# Fitting a minibinder to a PDZ domain

A PDZ groove poses a double chemical problem: an exposed strand edge needs hydrogen-bond partners, while nearby nonpolar side chains need shelter from water. Here a 67-residue minibinder faces a PDZ domain of human membrane-associated guanylate kinase, WW and PDZ domain-containing protein 2. All structures and binding effects described are computed, not measured.

Target: DVVIHRKENEGFGFVIISSLNRPESGSTITVPHKIGRIIDGSPADRCAKLKVGDRILAVNGQSIINMPHADIVKLIKDAGLSVTLRIIPQE

Starting binder: GKRSKPSKEEIAKEVEEFRKALKKMAASGKDEPPTIEFSEESLPYFKEVAKDFNKKVKNYKIFIERP

Structure prediction before any mutation:
């Protein structure tokens, strides 16, 4: 797990990119969520434990593999000043 | 830390690389979003590229946001 702490006047400093393949299928789908960018000088950058391309599996202990992108964004925004990410490095 | 601001030309290059990466993803059929480096100044343009991609390509949706 990776824990990132931010101040009230800044964001965590990472960007999430997500893809949804064949959205019309109607079956329960897994949505890959990756770290798409780490902003220079940000809490995520200073933490030094995230890398672009890491896949995010859970936020604050809650699995996000079935969660739409917008819900993850809201979940992180609602987390307050710290967030715990479970990640798998890209390799 | 110190940051360099990208030029308009550098932003345009990053945006074009993102457009190419999305096209390659769609052609390959992979589920993974692309891994691509970009400046934070490019993010609004990346959002526009993703919006256009989502409109044109039926079987993929791409979402990008800084939470």
């Amino acid at each position: 797990d990776v824990v990132i702490h931010r101040k009230e006047n800044e964001g965590f400093g990472f960007v999430i990119i997500s893809s949804l393949n064949r959205p019309e299928s109607g079956s329960t789908i897994t949505v890959p969520h990756k770290i798409g960018r780490i902003i220079d000088g940000s809490p995520a950058d200073r933490c030094a434990k995230l890398k672009v391309g890491d896949r995010i599996l859970a936020v604050n202990g809650q699995s996000i593999i079935n969660m739409p992108h917008a819900d993850i964004v809201k979940l992180i925004k609602d987390a307050g000043l710290s967030v715990t990410l479970r990640i798998i490095p890209q390799e | 830390g110190k940051r360099s601001k990208p030029s308009k030309e550098e932003i345009a290059k990053e945006v074009e690389e993102f457009r190419k990466a999305l096209k390659k993803m769609a052609a390959s059929g992979k589920d993974e979003p692309p891994t691509i480096e970009f400046s934070e100044e490019s993010l609004p343009y990346f959002k526009e590229v993703a919006k256009d991609f989502n409109k044109k390509v039926k079987n993929y949706k791409i979402f990008i946001e800084r939470p």

Each design changes the incumbent, the best binder so far.

## Glu32 to Ile, Glu40 to Tyr, Asn59 to Gln, Glu65 to Ile

Binder Glu32 forms salt bridges with target Lys34 and Arg55, and Glu40 touches target Ile39. Asn59 and Glu65 pair with the target backbone at Arg22 and Ile16, respectively. What does replacing them do?

Result: Predicted affinity falls sharply, and the starting binder stays. The model cannot place this design reliably, so blaming the removed charges is only a guess.

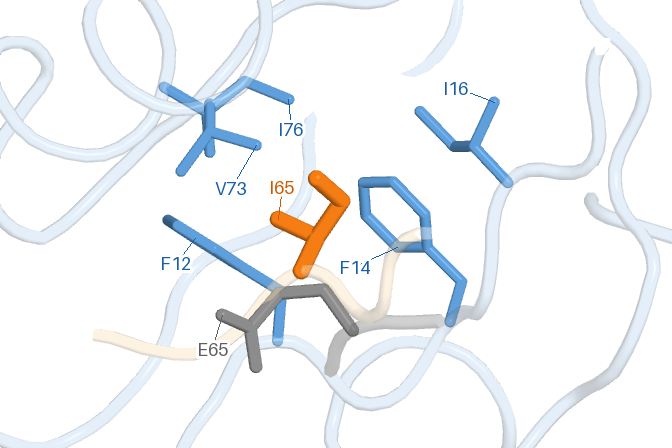
Glu65 to Ile near target Phe14, Ile16 and Val73, with the old binder overlaid on the new pose (old side chain gray, new orange, target blue). Throughout, dashed lines are the polar contacts of just the one model drawn; the text counts only contacts that most of the models share.

## Arg3 to Lys, Asn59 to Gln, Lys61 to Tyr, Ile64 to Leu

Binder Arg3 touches target Asp40, Asn59 and Lys61 bond to the target backbone, and Ile64 rests against target Val15 and Ile17. How do the replacements fare?

Result: This is a far poorer predicted binder and is dropped. No trustworthy pose explains why. Both designs so far contain Gln59, but neither isolates it.

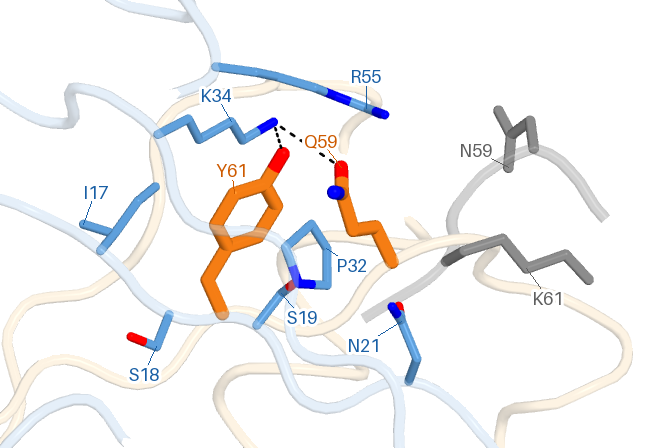
Asn59 to Gln and Lys61 to Tyr, with target Ile17, Ser19 and Asn21 and the old binder overlaid on the new pose.

## Lys2 to Pro, Lys58 to Pro, Lys61 to Gln, Pro67 to Val

Binder Lys2 has no steady partner, Lys58 grazes target Pro23, and Lys61 contacts target Leu20 and Pro23. Terminal Pro67 sits among target Phe14, Ile16, Val73 and Ile76. Which way does the prediction move?

Result: Predicted affinity rises, making this the incumbent. Val67 keeps the pocket contacts, reaches target Lys77 and adds backbone hydrogen bonds to target Phe12 and Phe14. Valine has the backbone NH that proline lacks, a plausible reason, though the other changes may contribute.

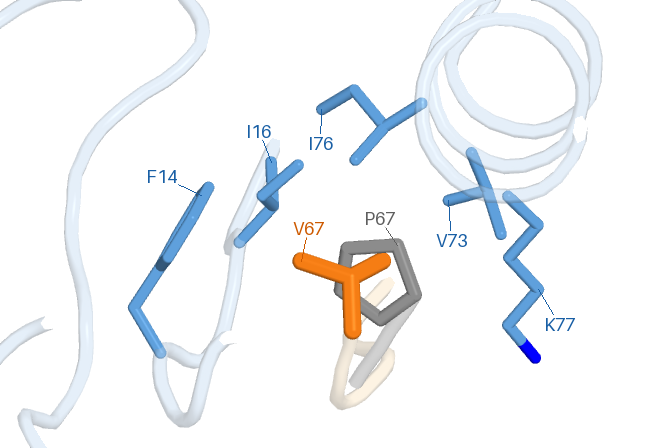
Pro67 to Val among target Phe14, Ile16, Val73, Ile76 and Lys77.

## Lys30 to Ser, Pro33 to Leu, Phe38 to Leu, Phe63 to Glu

Binder Lys30 brushes target Asn21, and Pro33 lies against target Ile17 through Ser19 and Lys34. Phe38 covers target Val15, Gly36 and Arg37, while Phe63 meets target His69. What follows from changing them together?

Result: The modelled interaction gets weaker, so the incumbent stands. Leu38 no longer reaches target Gly36, and binder Glu32 loses its salt bridge to target Lys34. The aromatic rings may cover this surface better, but no change is isolated.

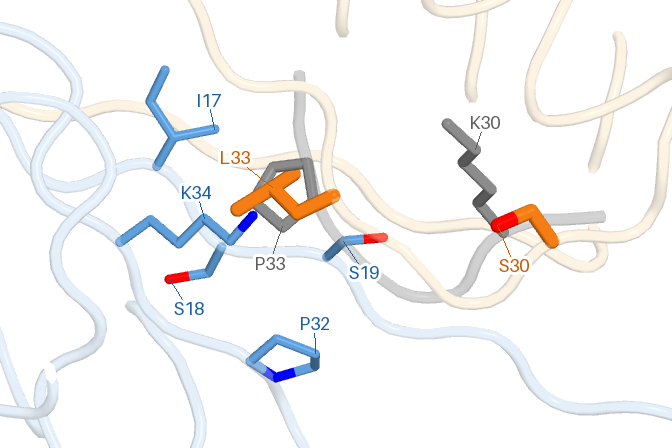
Pro33 to Leu and Lys30 to Ser, with target Ile17, Ser19 and Lys34.

## Arg3 to Gly

In the incumbent, Arg3 only skims target Asp40. Does removing its side chain matter?

Result: Predicted affinity is about level, and Arg3 stays. Gly3 has no lasting target contact, suggesting that the arginine contributes little.

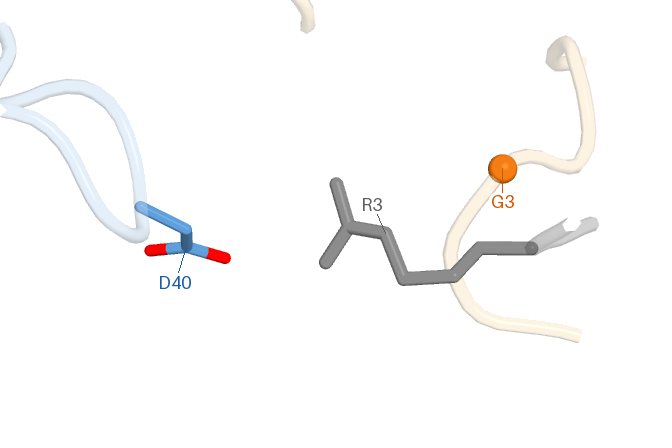
Arg3 to Gly, with target Asp40.

## Tyr60 to Arg

On the binder's strand, Tyr60 leans against target Asn21. How does arginine compare?

Result: The design is superior by the score and becomes the incumbent. Arg60 hydrogen-bonds to target Asn21, while binder Asp31 rearranges its bonding to that residue and gains a hydrogen bond to target Thr30. A flexible donor probably suits this polar patch better than a ring does.

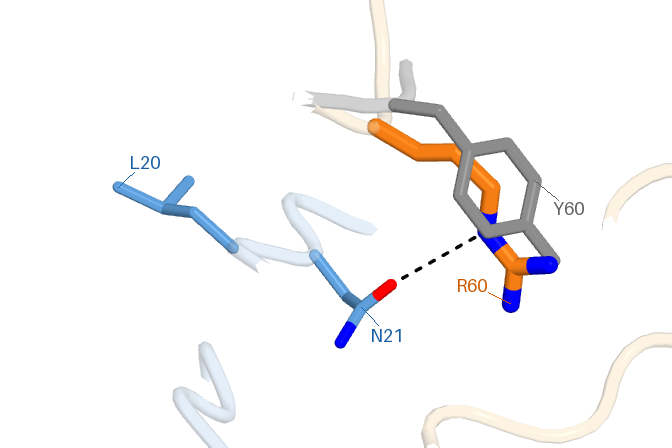
Tyr60 to Arg beside target Leu20 and Asn21.

## Ser4 to Gly, Asp31 to Tyr, Gln61 to Pro, Ile62 to Val

Binder Ser4 has no regular partner, whereas Asp31 bonds to target Ser19, Asn21 and Thr30. Gln61 pairs with target Leu20, and Ile62 touches target Ile17 and Ser19. What is the combined effect?

Result: By the model, this design is much less likely to bind, and it is discarded. Tyr31 touches target Leu20 and Asn21, but the bonds to Asn21 and Thr30 vanish, as do binder Glu32's salt bridges and Asn59's backbone bond. Pro61 still bonds to target Leu20, yet may strain the strand. Disruption of the polar network is a likely cause.

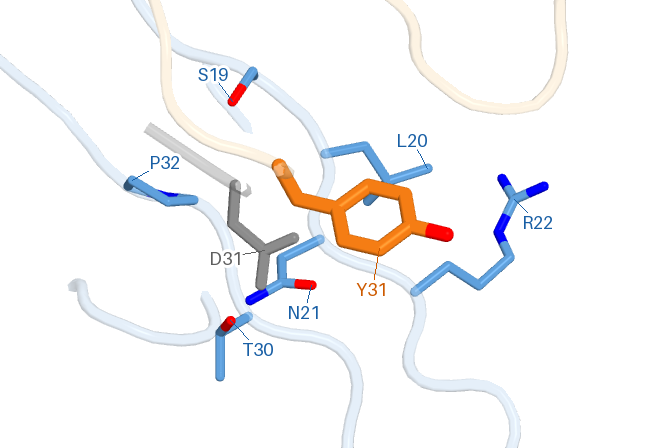
Asp31 to Tyr, with target Ser19, Leu20, Asn21 and Thr30.

## Glu10 to Asp, Glu37 to Pro

Neither Glu10, in the binder's first helix, nor Glu37, in a loop, steadily contacts the target. What happens when both change?

Result: Predicted affinity rises slightly, and both changes are carried forward. Neither new residue engages the target. Nearby binder Thr35 trades its hydrogen bond to target Lys34 for close contact with Lys34 and Gly53. Proline may stiffen the loop, but the contacts do not clearly explain the gain.

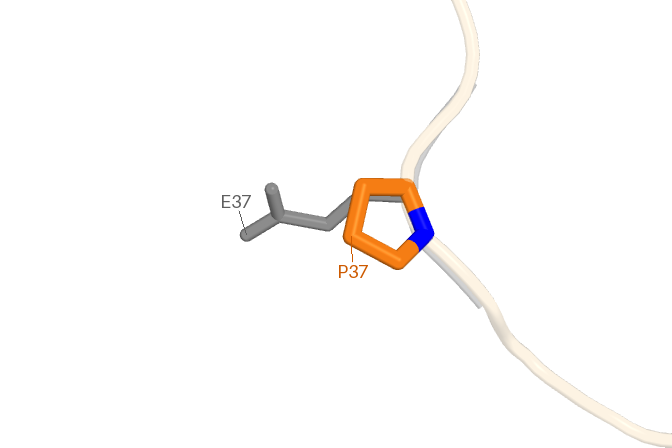
Glu37 to Pro, with no target residue near enough to draw.

## Ile36 to Val

Binder Ile36, in the same loop, grazes target Gly36. What does a shorter side chain do?

Result: The modelled interaction is essentially unchanged, and Ile36 remains. Valine makes the same glancing contact, so the extra carbon seems unimportant.

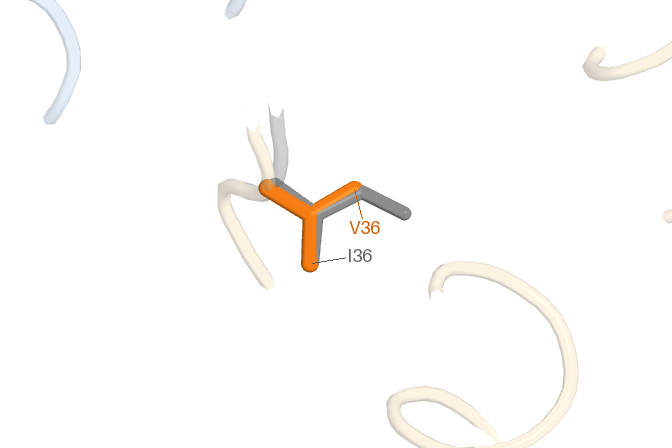
Ile36 to Val, with no target residue within drawing range.

## Lys5 to Pro, Thr35 to Val

Binder Lys5 lacks a stable target contact, while Thr35 lies against target Lys34 and Gly53. How do these loop changes fare?

Result: The pair is inferior by the score and is not kept. Val35 only brushes the target, and binder Asp31 loses its bonds to target Asn21 and Thr30. Either change could be responsible.

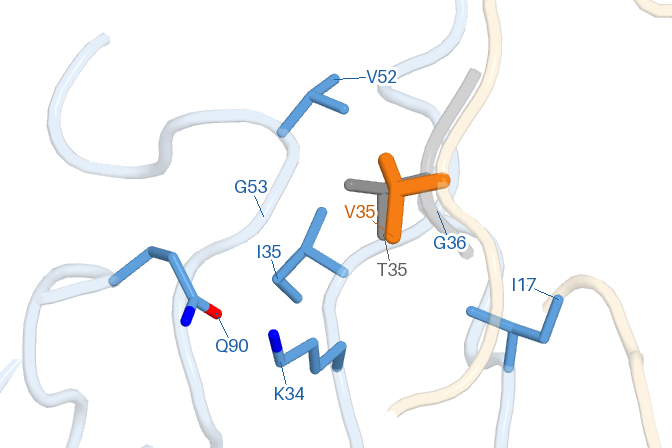
Thr35 to Val, with target Lys34, Val52 and Gly53.

## Ser4 to Gly, Ala26 to Val, Thr35 to Val, Gln61 to Lys

Binder Ser4 and Ala26 have no steady partners, Thr35 meets target Lys34 and Gly53, and Gln61 pairs with target Leu20. What does this combination bring?

Result: Predicted affinity holds roughly steady, leaving the incumbent in place. Val35 contacts target Lys34, Val52 and Gly53. Lys61 retains the backbone bond, which may be why either lysine or glutamine serves there.

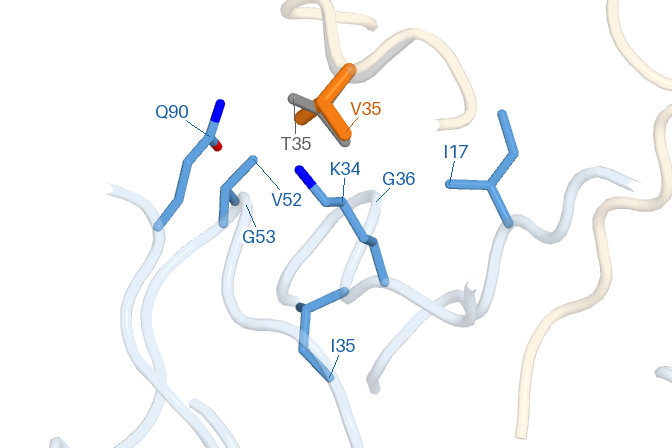
Thr35 to Val, with target Ile17, Lys34, Val52 and Gly53.

## Thr35 to Val

What if the binder's Thr35, beside target Lys34 and Gly53, changes alone?

Result: By the model, binding is about equally likely, and Thr35 stays. Val35 still touches target Lys34, and the hydroxyl appears dispensable. The earlier decline therefore points to Lys5 to Pro, alone or in combination.

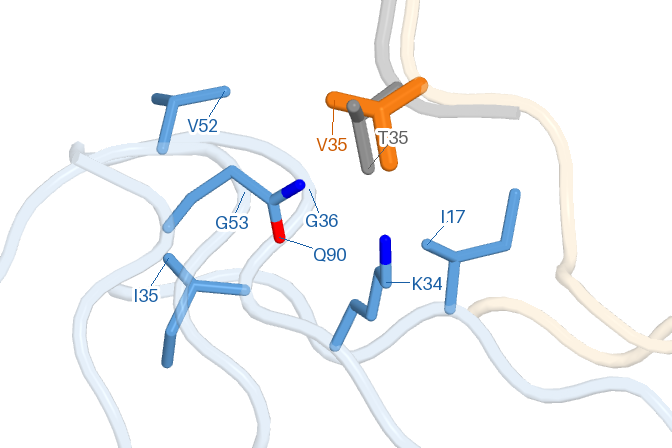
Thr35 to Val, with target Lys34, Gly36 and Gly53.

## Ile62 to Val

Binder Ile62 extends from the strand to target Ile17 and Ser19. Does trimming it matter?

Result: This is a comparable predicted binder, so the incumbent remains. Val62 loses target Ser19 but keeps Ile17, probably the more useful contact. This change alone seems unlikely to explain the steep fall in the design containing Tyr31 and Pro61.

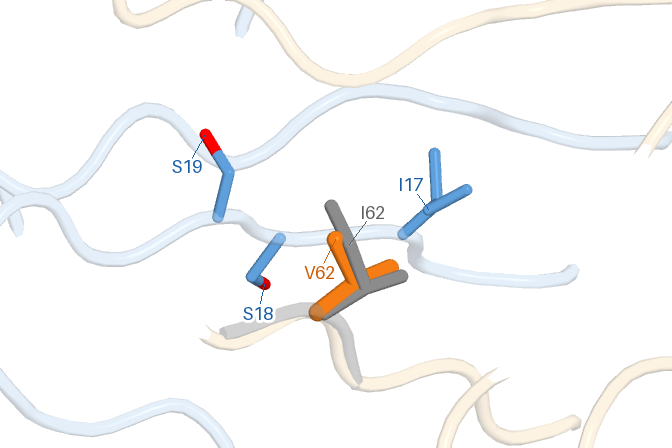
Ile62 to Val beside target Ile17, Ser18 and Ser19.

## Arg3 to Gly, Ile62 to Val

Binder Arg3 now has no persistent partner, while Ile62 touches target Ile17 and Ser19. What comes of shrinking both?

Result: The designs are about even by the score, and neither change is kept. Gly3 stays unengaged and Val62 retains target Ile17, consistent with each change alone.

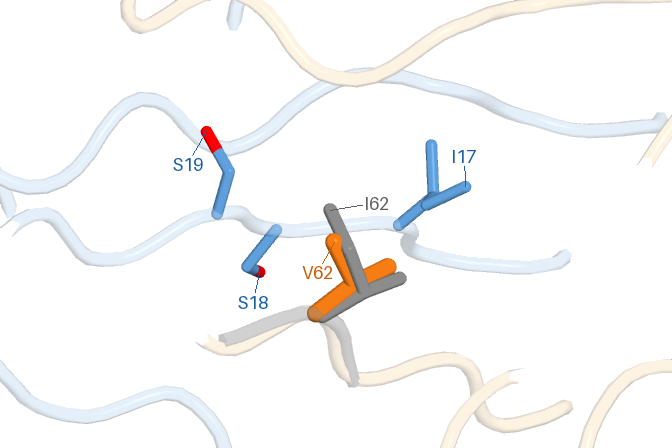
Ile62 to Val, with target Ile17 through Ser19.

## The final design and what the target wants

The overall best is a far better predicted binder than the start. It carries Lys2 to Pro, Glu10 to Asp, Glu37 to Pro, Lys58 to Pro, Tyr60 to Arg, Lys61 to Gln and Pro67 to Val.

Final binder: GPRSKPSKEDIAKEVEEFRKALKKMAASGKDEPPTIPFSEESLPYFKEVAKDFNKKVPNRQIFIERV

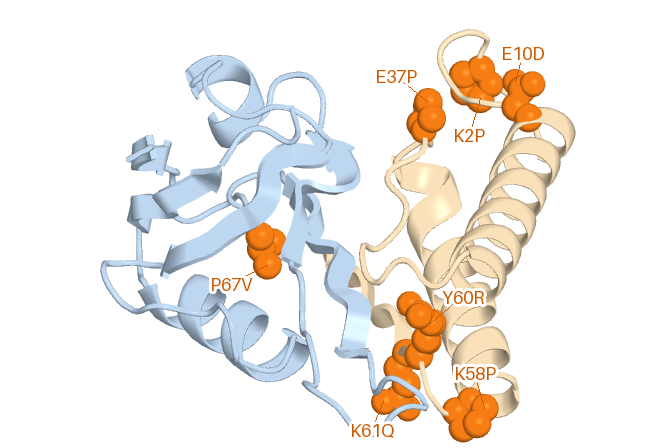
The final complex, with the target pale blue, the binder pale orange and side chains differing from the start as orange spheres.

The predictions favor a binder strand whose positions 61, 63 and 65 pair with target Leu20, Ser18 and Ile16. It ends in a nonpolar residue with an available backbone NH, here Val67, seated by target Phe14. At binder position 60 they favor arginine bonding to target Asn21, the only gain traced to a single change.

The preferred models also keep a branched nonpolar side chain at binder position 62, aromatic rings at 38 and 63, and acids at 31 and 32, the latter facing target Lys34 and Arg55. Binder positions 3, 35 and 36 tolerate the replacements tried. The predictions caution against removing those acids or rings, or introducing Pro5, Gln59 or Pro61, although each warning rests on changes made together.